Student: The target is a WbuC family cupin fold metalloprotein from Gammaproteobacteria.

Target sequence: MSEPCHRLAVGLQPDTYIPPHRHLCADKAETLLVLQGRIGLLLFAEDGTLEQTRLLEAGGDCLGVDLAPGQFHALVVLQPDSILFECKAGPYRPLIEAEQAAWAPREGEAGGADYLVWMKSHFAS

Starting nanobody: QVQLVESGGGLVQAGGSLRLSCAASGSIGRFLAMGWYRQAPGKQRELVATIFSAGRTNYADSVKGRFTISRDNAKNTVYLQMNSLKPEDTAVYYCRHRVIRSGELLDYWGQGTQVTVSS

A model of the two together, with the target as the first chain:
Amino acid sequence: MSEPCHRLAVGLQPDTYIPPHRHLCADKAETLLVLQGRIGLLLFAEDGTLEQTRLLEAGGDCLGVDLAPGQFHALVVLQPDSILFECKAGPYRPLIEAEQAAWAPREGEAGGADYLVWMKSHFAS
Amino acid sequence: QVQLVESGGGLVQAGGSLRLSCAASGSIGRFLAMGWYRQAPGKQRELVATIFSAGRTNYADSVKGRFTISRDNAKNTVYLQMNSLKPEDTAVYYCRHRVIRSGELLDYWGQGTQVTVSS
Repeated sequence: MSEPCHRLAVGLQPDTYIPPHRHLCADKAETLLVLQGRIGLLLFAEDGTLEQTRLLEAGGDCLGVDLAPGQFHALVVLQPDSILFECKAGPYRPLIEAEQAAWAPREGEAGGADYLVWMKSHFAS
Repeated sequence: QVQLVESGGGLVQAGGSLRLSCAASGSIGRFLAMGWYRQAPGKQRELVATIFSAGRTNYADSVKGRFTISRDNAKNTVYLQMNSLKPEDTAVYYCRHRVIRSGELLDYWGQGTQVTVSS
């Protein structure tokens, strides 16, 4: 029997701040698919330097991504009522300290809204 | 133009203490975070400590309980008090300021200061 698979579909709004994070378990590659709407993906170096962005869009050129273990990433919601599906190996567990970005605001922390504006700026059309 | 000026590095025996300072020269806007990174020879640069504008601090596991980050808002200066130093703490220590201004993230790094801990 293979390990349990965590699967989640979640509705997201443009003011949702999803702090940068990573998954360190070696078998926790993560698949993300946008089922509805538009979501921007940002990939960061270990020190928080932005390395890459990718637009994920239902019905567009790119609707999803596979993320390797250890990759710092964030998601920004670019269209109201976007729906994200995620899938990764193993049972759900909360992020540990080493999986949270030490260079970015936590959820609800002062500065989070400004950081979100900055992250979204990479996807302005 | 913003420049970060580090000071306080040097040579110290194991068990000793040092205090690093990093002052920002010039106008920097509203800071998001200030912090310290370090890089030992042959290793990747790693986070040591961060202090956020709201006062939350974050420390690498290897320095918790021994190092304390603090700031002086009046001087735009961040400090790292390093106690109970070990040879493993030998590295170049870099100051980092992250500033948000008009939706733009400005990321400033210092030139680095050498800390050497002899056994």

Tutor: All structures and outcomes here are computed predictions, not laboratory measurements.

Student: Numbering each chain sequentially, what does p.Glu104Thr/p.Leu105Asn do in the binder's CDR3?

Tutor: Predicted affinity is far lower. In the parent sequence, Leu105 rests against target Trp118, which Glu104 only grazes. The candidate cannot be placed reliably, so its contacts are unknown, but polar asparagine may be a poor partner for that aromatic ring.

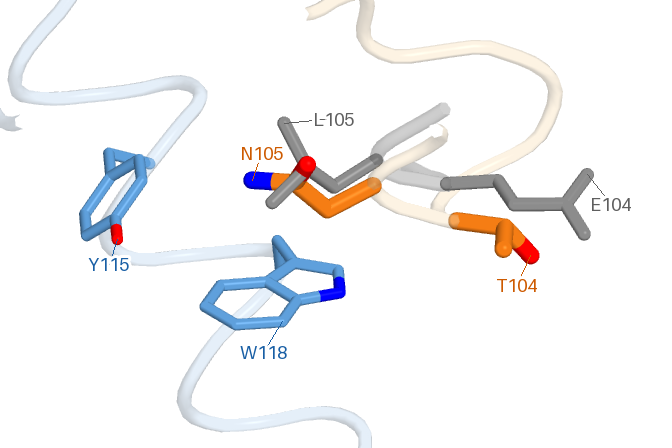
Binder substitutions p.Glu104Thr/p.Leu105Asn near target Tyr115 and Trp118, with old side chains gray, new ones orange and target residues blue. Dashes in these pictures mark polar contacts in a single prediction; only those that persist from model to model count as bonds in the text.

Student: What about p.Phe52Ile/p.Arg56Asn/p.Leu105Ile?

Tutor: It underperforms badly in silico, with no dependable binding mode. In the parent's CDR2, Phe52 covers target Ala102, Trp103 and Ala104, while Arg56 forms a salt bridge with target Glu109. Losing the ring, removing the charge or reshaping residue 105 could each be responsible.

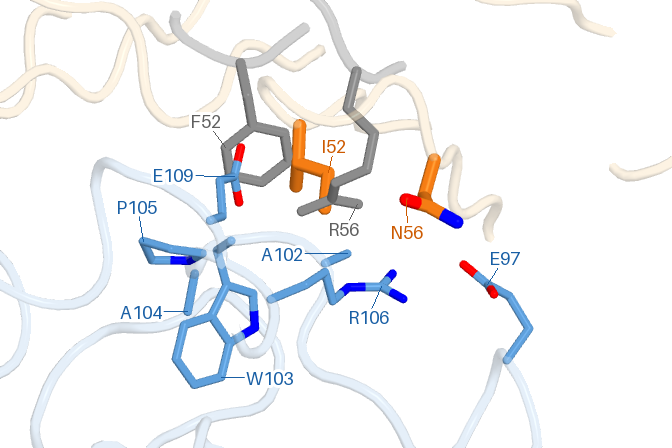
Substitutions p.Phe52Ile/p.Arg56Asn beside target Ala102 through Arg106 and Glu109.

Student: And p.Ala54Ser, in CDR2?

Tutor: This substitution is predicted to be helpful and enters the parent sequence. Alanine hardly reaches target Ala110, whereas serine sits against target Glu109 and hydrogen-bonds to it. A small hydroxyl donor beside a carboxylate plausibly explains the gain.

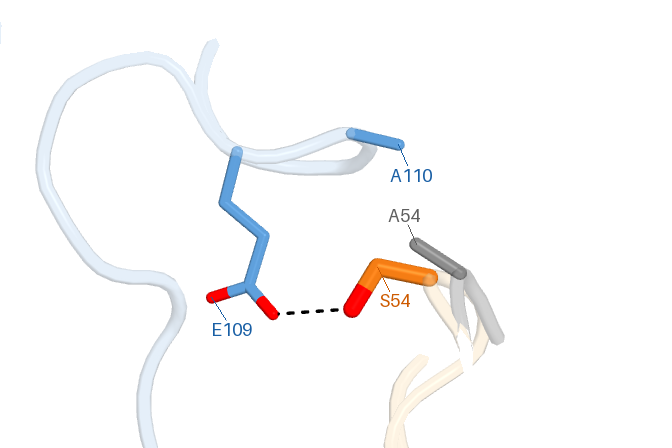
Substitution p.Ala54Ser with target Glu109 and Ala110.

Student: How does p.Arg30Asn/p.Thr50Asp/p.Arg56Glu fare?

Tutor: It is computed to be strongly unfavorable. In CDR1, residue 30 trades its salt bridge with target Asp114 for contact with Ala110 and Gly111. In CDR2, Asp50 loses threonine's faint touch on target Ala102, and Glu56 pairs with target Arg106 instead of Glu109 but approaches the negative Glu97. The binder shifts, and its Ser54 hydrogen bond disappears. This acidic surface probably disfavors the more negative binder.

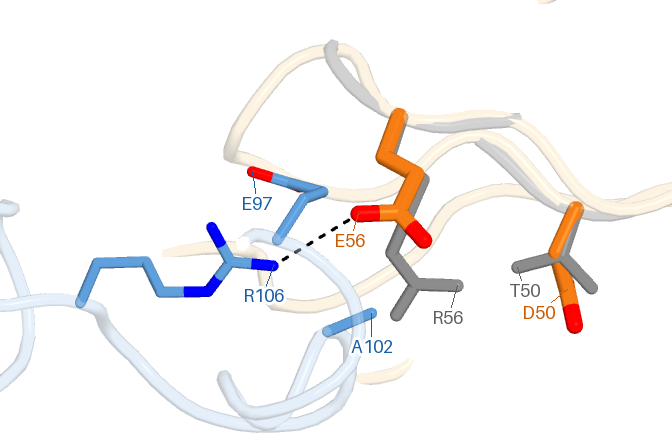
Substitutions p.Thr50Asp/p.Arg56Glu near target Glu97, Ala102 and Arg106, with the old binder overlaid on the new pose.

Student: What happens with p.Ile100Phe/p.Gly103Arg in CDR3?

Tutor: Predicted affinity is higher, and both are carried forward. Ile100 lies against target Asp114, while Phe100 also reaches Tyr115. Gly103 only skims target Trp118, whereas Arg103 meets Val117. Binder Leu105 gains contact with Tyr115 too. The larger side chains seem to cover this target helix better, though this candidate cannot separate their contributions.

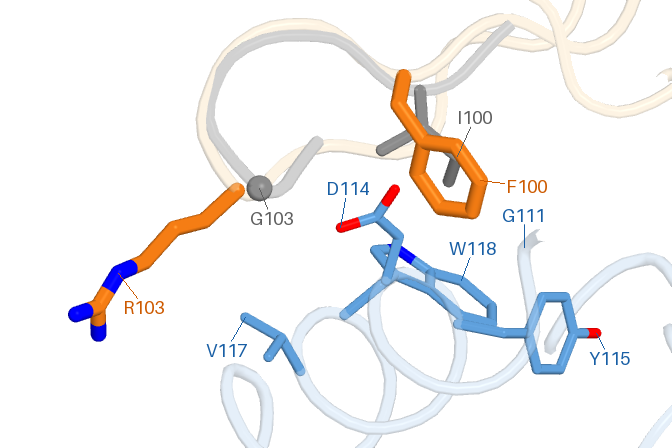
Substitutions p.Ile100Phe/p.Gly103Arg with target Asp114, Tyr115, Val117 and Trp118.

Student: And p.Phe100Ile/p.Arg101Val?

Tutor: The pair is predicted to be harmful. Binder residues 100 and 105 both lose target Tyr115, although new contacts form elsewhere with target Gly48 and Gly111. Neither arginine nor valine at 101 engages the target consistently, so the missing ring is the likelier, unproven, cause.

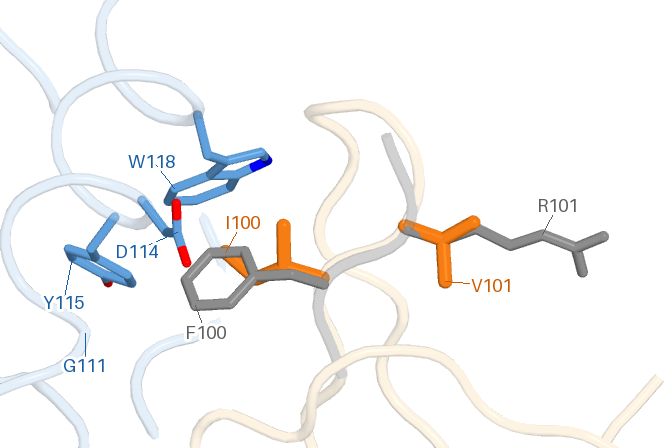
Substitutions p.Phe100Ile/p.Arg101Val near target Asp114 and Tyr115.

Student: What does p.Ile28Thr/p.Ala33Ser/p.Glu104Asp give?

Tutor: It outperforms the parent sequence in silico and replaces it. Contacts at the substituted sites don't explain why: CDR1 residues 28 and 33 have no stable target partner before or after, and residue 104 still just brushes target Trp118. Elsewhere, binder Arg30 settles against target Asp114 and binder Arg103 against Ser121, so the effect may be indirect.

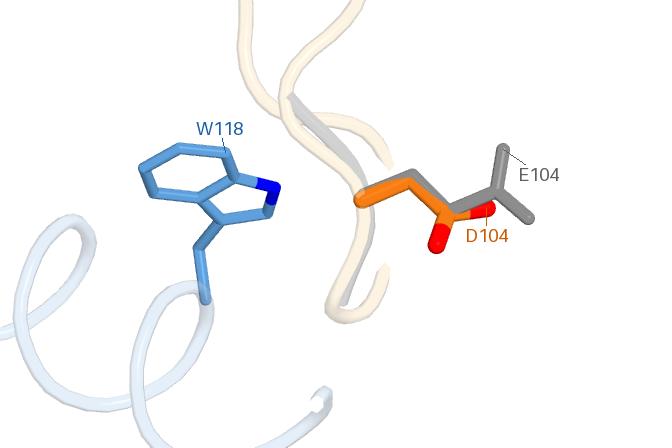
Substitution p.Glu104Asp beside target Trp118.

Student: How about p.Arg30Ala/p.Leu32Asp/p.Arg96Ile?

Tutor: Predicted affinity is much lower, and no trustworthy arrangement emerges. The parent's Arg30 pairs with target Asp114, its Leu32 in CDR1 nestles against Pro105 and Tyr115, and its Arg96 in CDR3 hydrogen-bonds to the Asp47 backbone. Alanine and isoleucine cannot supply those polar interactions, and aspartate probably suits the nonpolar patch poorly.

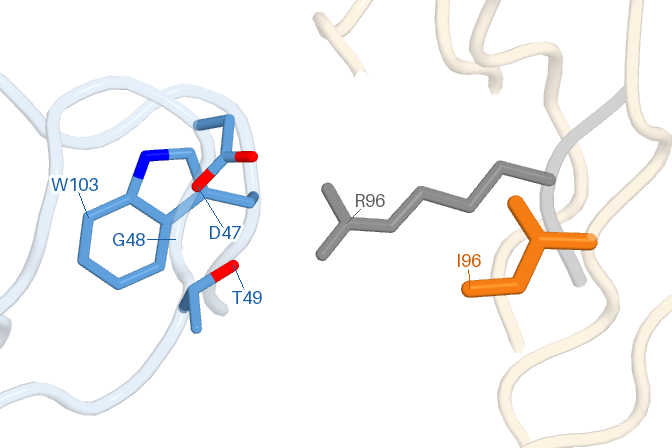
Substitution p.Arg96Ile near target Asp47, Gly48, Thr49 and Trp103.

Student: What does p.Ser53Arg do in CDR2?

Tutor: It is predicted to be harmless but no improvement, so the parent sequence stays. Serine scarcely meets target Ala110, while arginine forms a salt bridge with Asp114. Binder Leu105 loses target Tyr115, however, and the bridge may add little where binder Arg30 already supplies one.

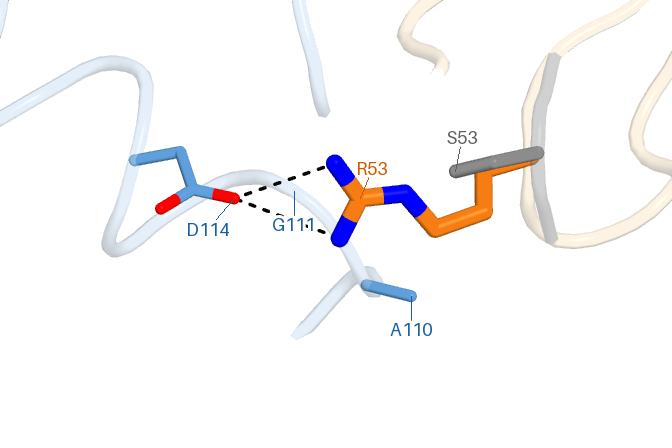
Substitution p.Ser53Arg with target Ala110, Gly111 and Asp114.

Student: And p.Arg103Lys?

Tutor: Predicted affinity is about the same, and arginine is kept. Lysine leans on target Val117 instead of Ser121, suggesting that either long, positive side chain can lie along this helix.

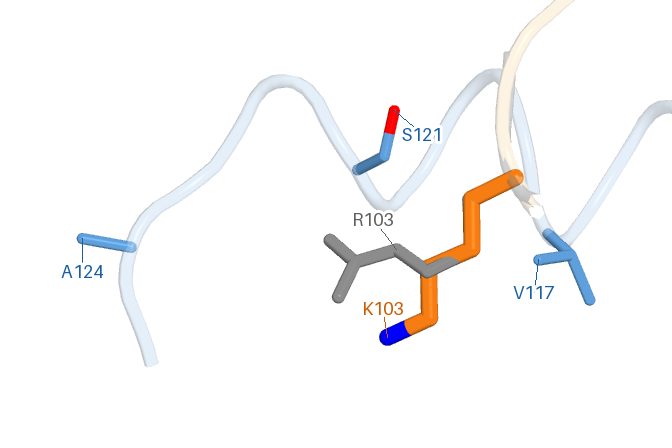
Substitution p.Arg103Lys near target Val117, Ser121 and Ala124.

Student: What comes of p.Arg30Asp/p.Phe52Val/p.Leu105Arg?

Tutor: The combination is computed to be highly unfavorable, and its placement is uncertain. Judging from the parent, Asp30 could repel target Asp114, Val52 would cover less of target Trp103 and Ala104, and Arg105 would bring charge where leucine fits against target Tyr115 and Trp118.

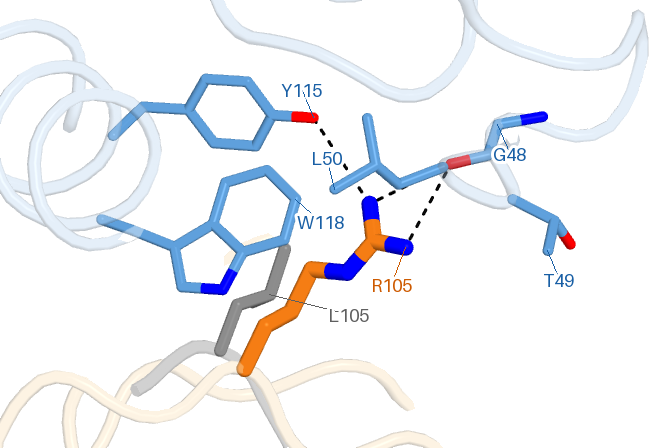
Substitution p.Leu105Arg with target Tyr115, Trp118 and Gly48 through Leu50.

Student: What about p.Arg30Lys?

Tutor: It roughly matches the parent sequence in silico and is not adopted. Lysine keeps both the packing and the salt bridge with target Asp114, so positive charge appears to matter more than arginine's particular shape.

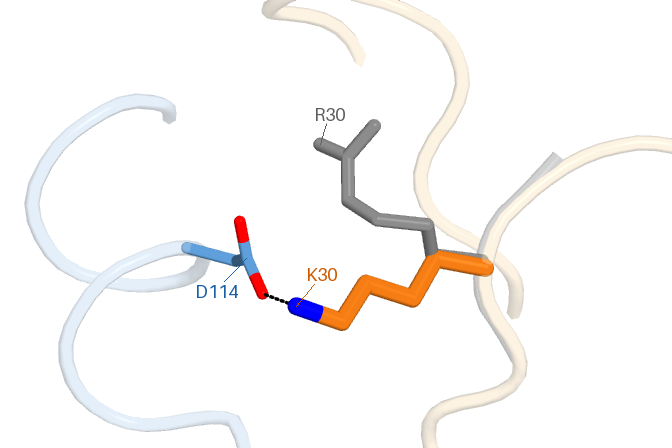
Substitution p.Arg30Lys beside target Asp114.

Student: How does p.Asn58Glu/p.Phe100Ile compare?

Tutor: It underperforms in silico. In CDR2, Asn58 only grazes target Glu97 and Ala102. Glu58 contacts Ala102 and pairs with target Arg106, but risks repulsion from Glu97. Ile100 retains target Asp114 and Tyr115, while binder Leu105 loses Tyr115. Either substitution could carry the cost.

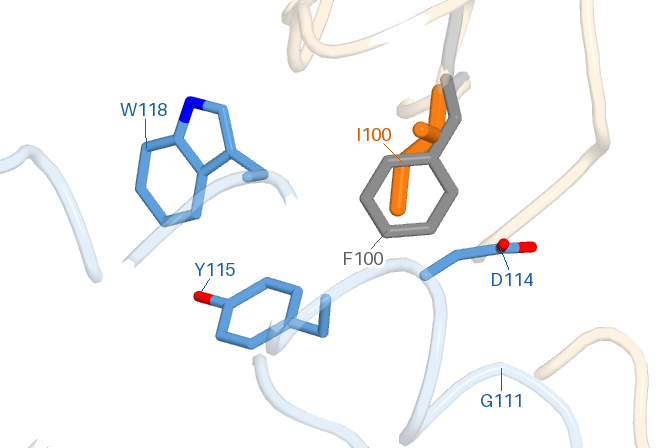
Substitution p.Phe100Ile near target Asp114, Tyr115 and Trp118.

Student: And p.Phe100Leu?

Tutor: Predicted affinity is far lower from this change alone. Leucine still touches target Asp114 and Tyr115. Binder Leu105 loses Tyr115, but that also happens without penalty in p.Ser53Arg, so the contacts don't account for so large a drop. Perhaps a flat aromatic ring fits the helix better than a branched chain.

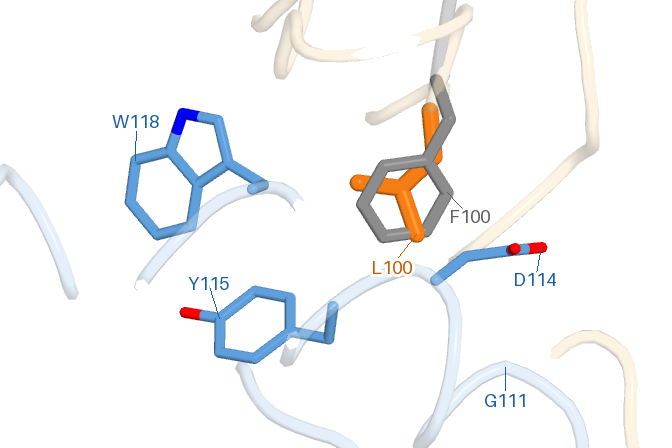
Substitution p.Phe100Leu with target Gly111, Asp114, Tyr115 and Trp118.

Student: What about p.Ser33Ala/p.Phe100Ile/p.Asp104Glu?

Tutor: Together they are predicted to be harmful. Residue 33 still has no steady partner, and 104 remains marginal at target Trp118. Ile100 adds Trp118 to its contacts, yet binder Arg30 loses its packing against target Asp114, and Leu105 loses Tyr115. This fits a preference for Phe100 without isolating it.

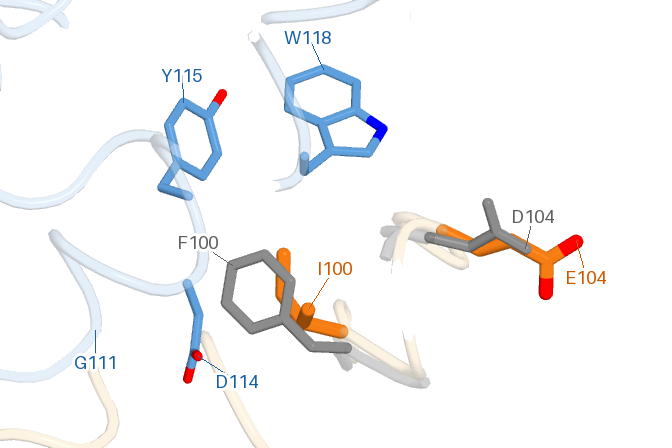
Substitutions p.Phe100Ile/p.Asp104Glu near target Asp114, Tyr115 and Trp118.

Student: Which candidate is best overall?

Tutor: The one carrying p.Ile28Thr/p.Ala33Ser/p.Ala54Ser/p.Ile100Phe/p.Gly103Arg/p.Glu104Asp. Its predicted affinity is far higher than the starting nanobody's, and its interface is modelled with confidence.

Final sequence: QVQLVESGGGLVQAGGSLRLSCAASGSTGRFLSMGWYRQAPGKQRELVATIFSSGRTNYADSVKGRFTISRDNAKNTVYLQMNSLKPEDTAVYYCRHRVFRSRDLLDYWGQGTQVTVSS

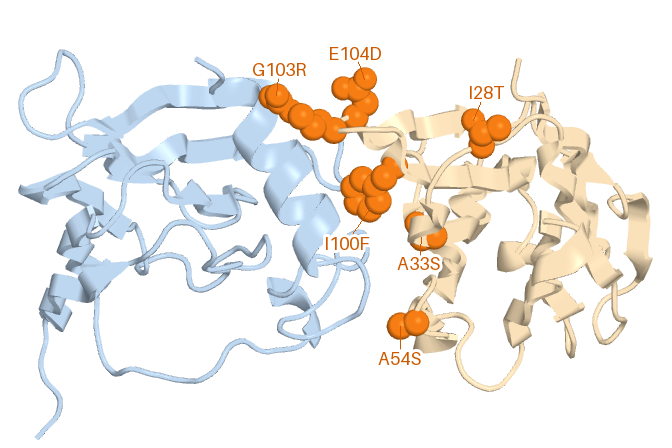
The final complex, with the target pale blue, the binder pale orange and side chains that differ from the start as orange spheres.

Student: What does this target want from a binder?

Tutor: Along the target helix, the predictions favor phenylalanine at binder position 100 against Asp114 and Tyr115, arginine or lysine at 30 for Asp114, and either of those at 103. At target Glu109, they favor serine at 54 as a hydrogen-bond donor.

Other preferences rest on modelled contacts and combined substitutions: hydrophobic binder Leu32 and Leu105 around target Tyr115, aromatic Phe52 over target Trp103 and Ala104, and positive Arg56 facing Glu109. Binder Arg96 and Arg98 donate hydrogen bonds to the target backbone, and framework Tyr37 meets target Asp47, though positions 37 and 98 are never varied.

The predictions disfavor leucine or isoleucine at 100, combinations that turn Arg30 or Arg56 acidic, and those that shrink Phe52 or put polar or charged side chains at 32 or 105.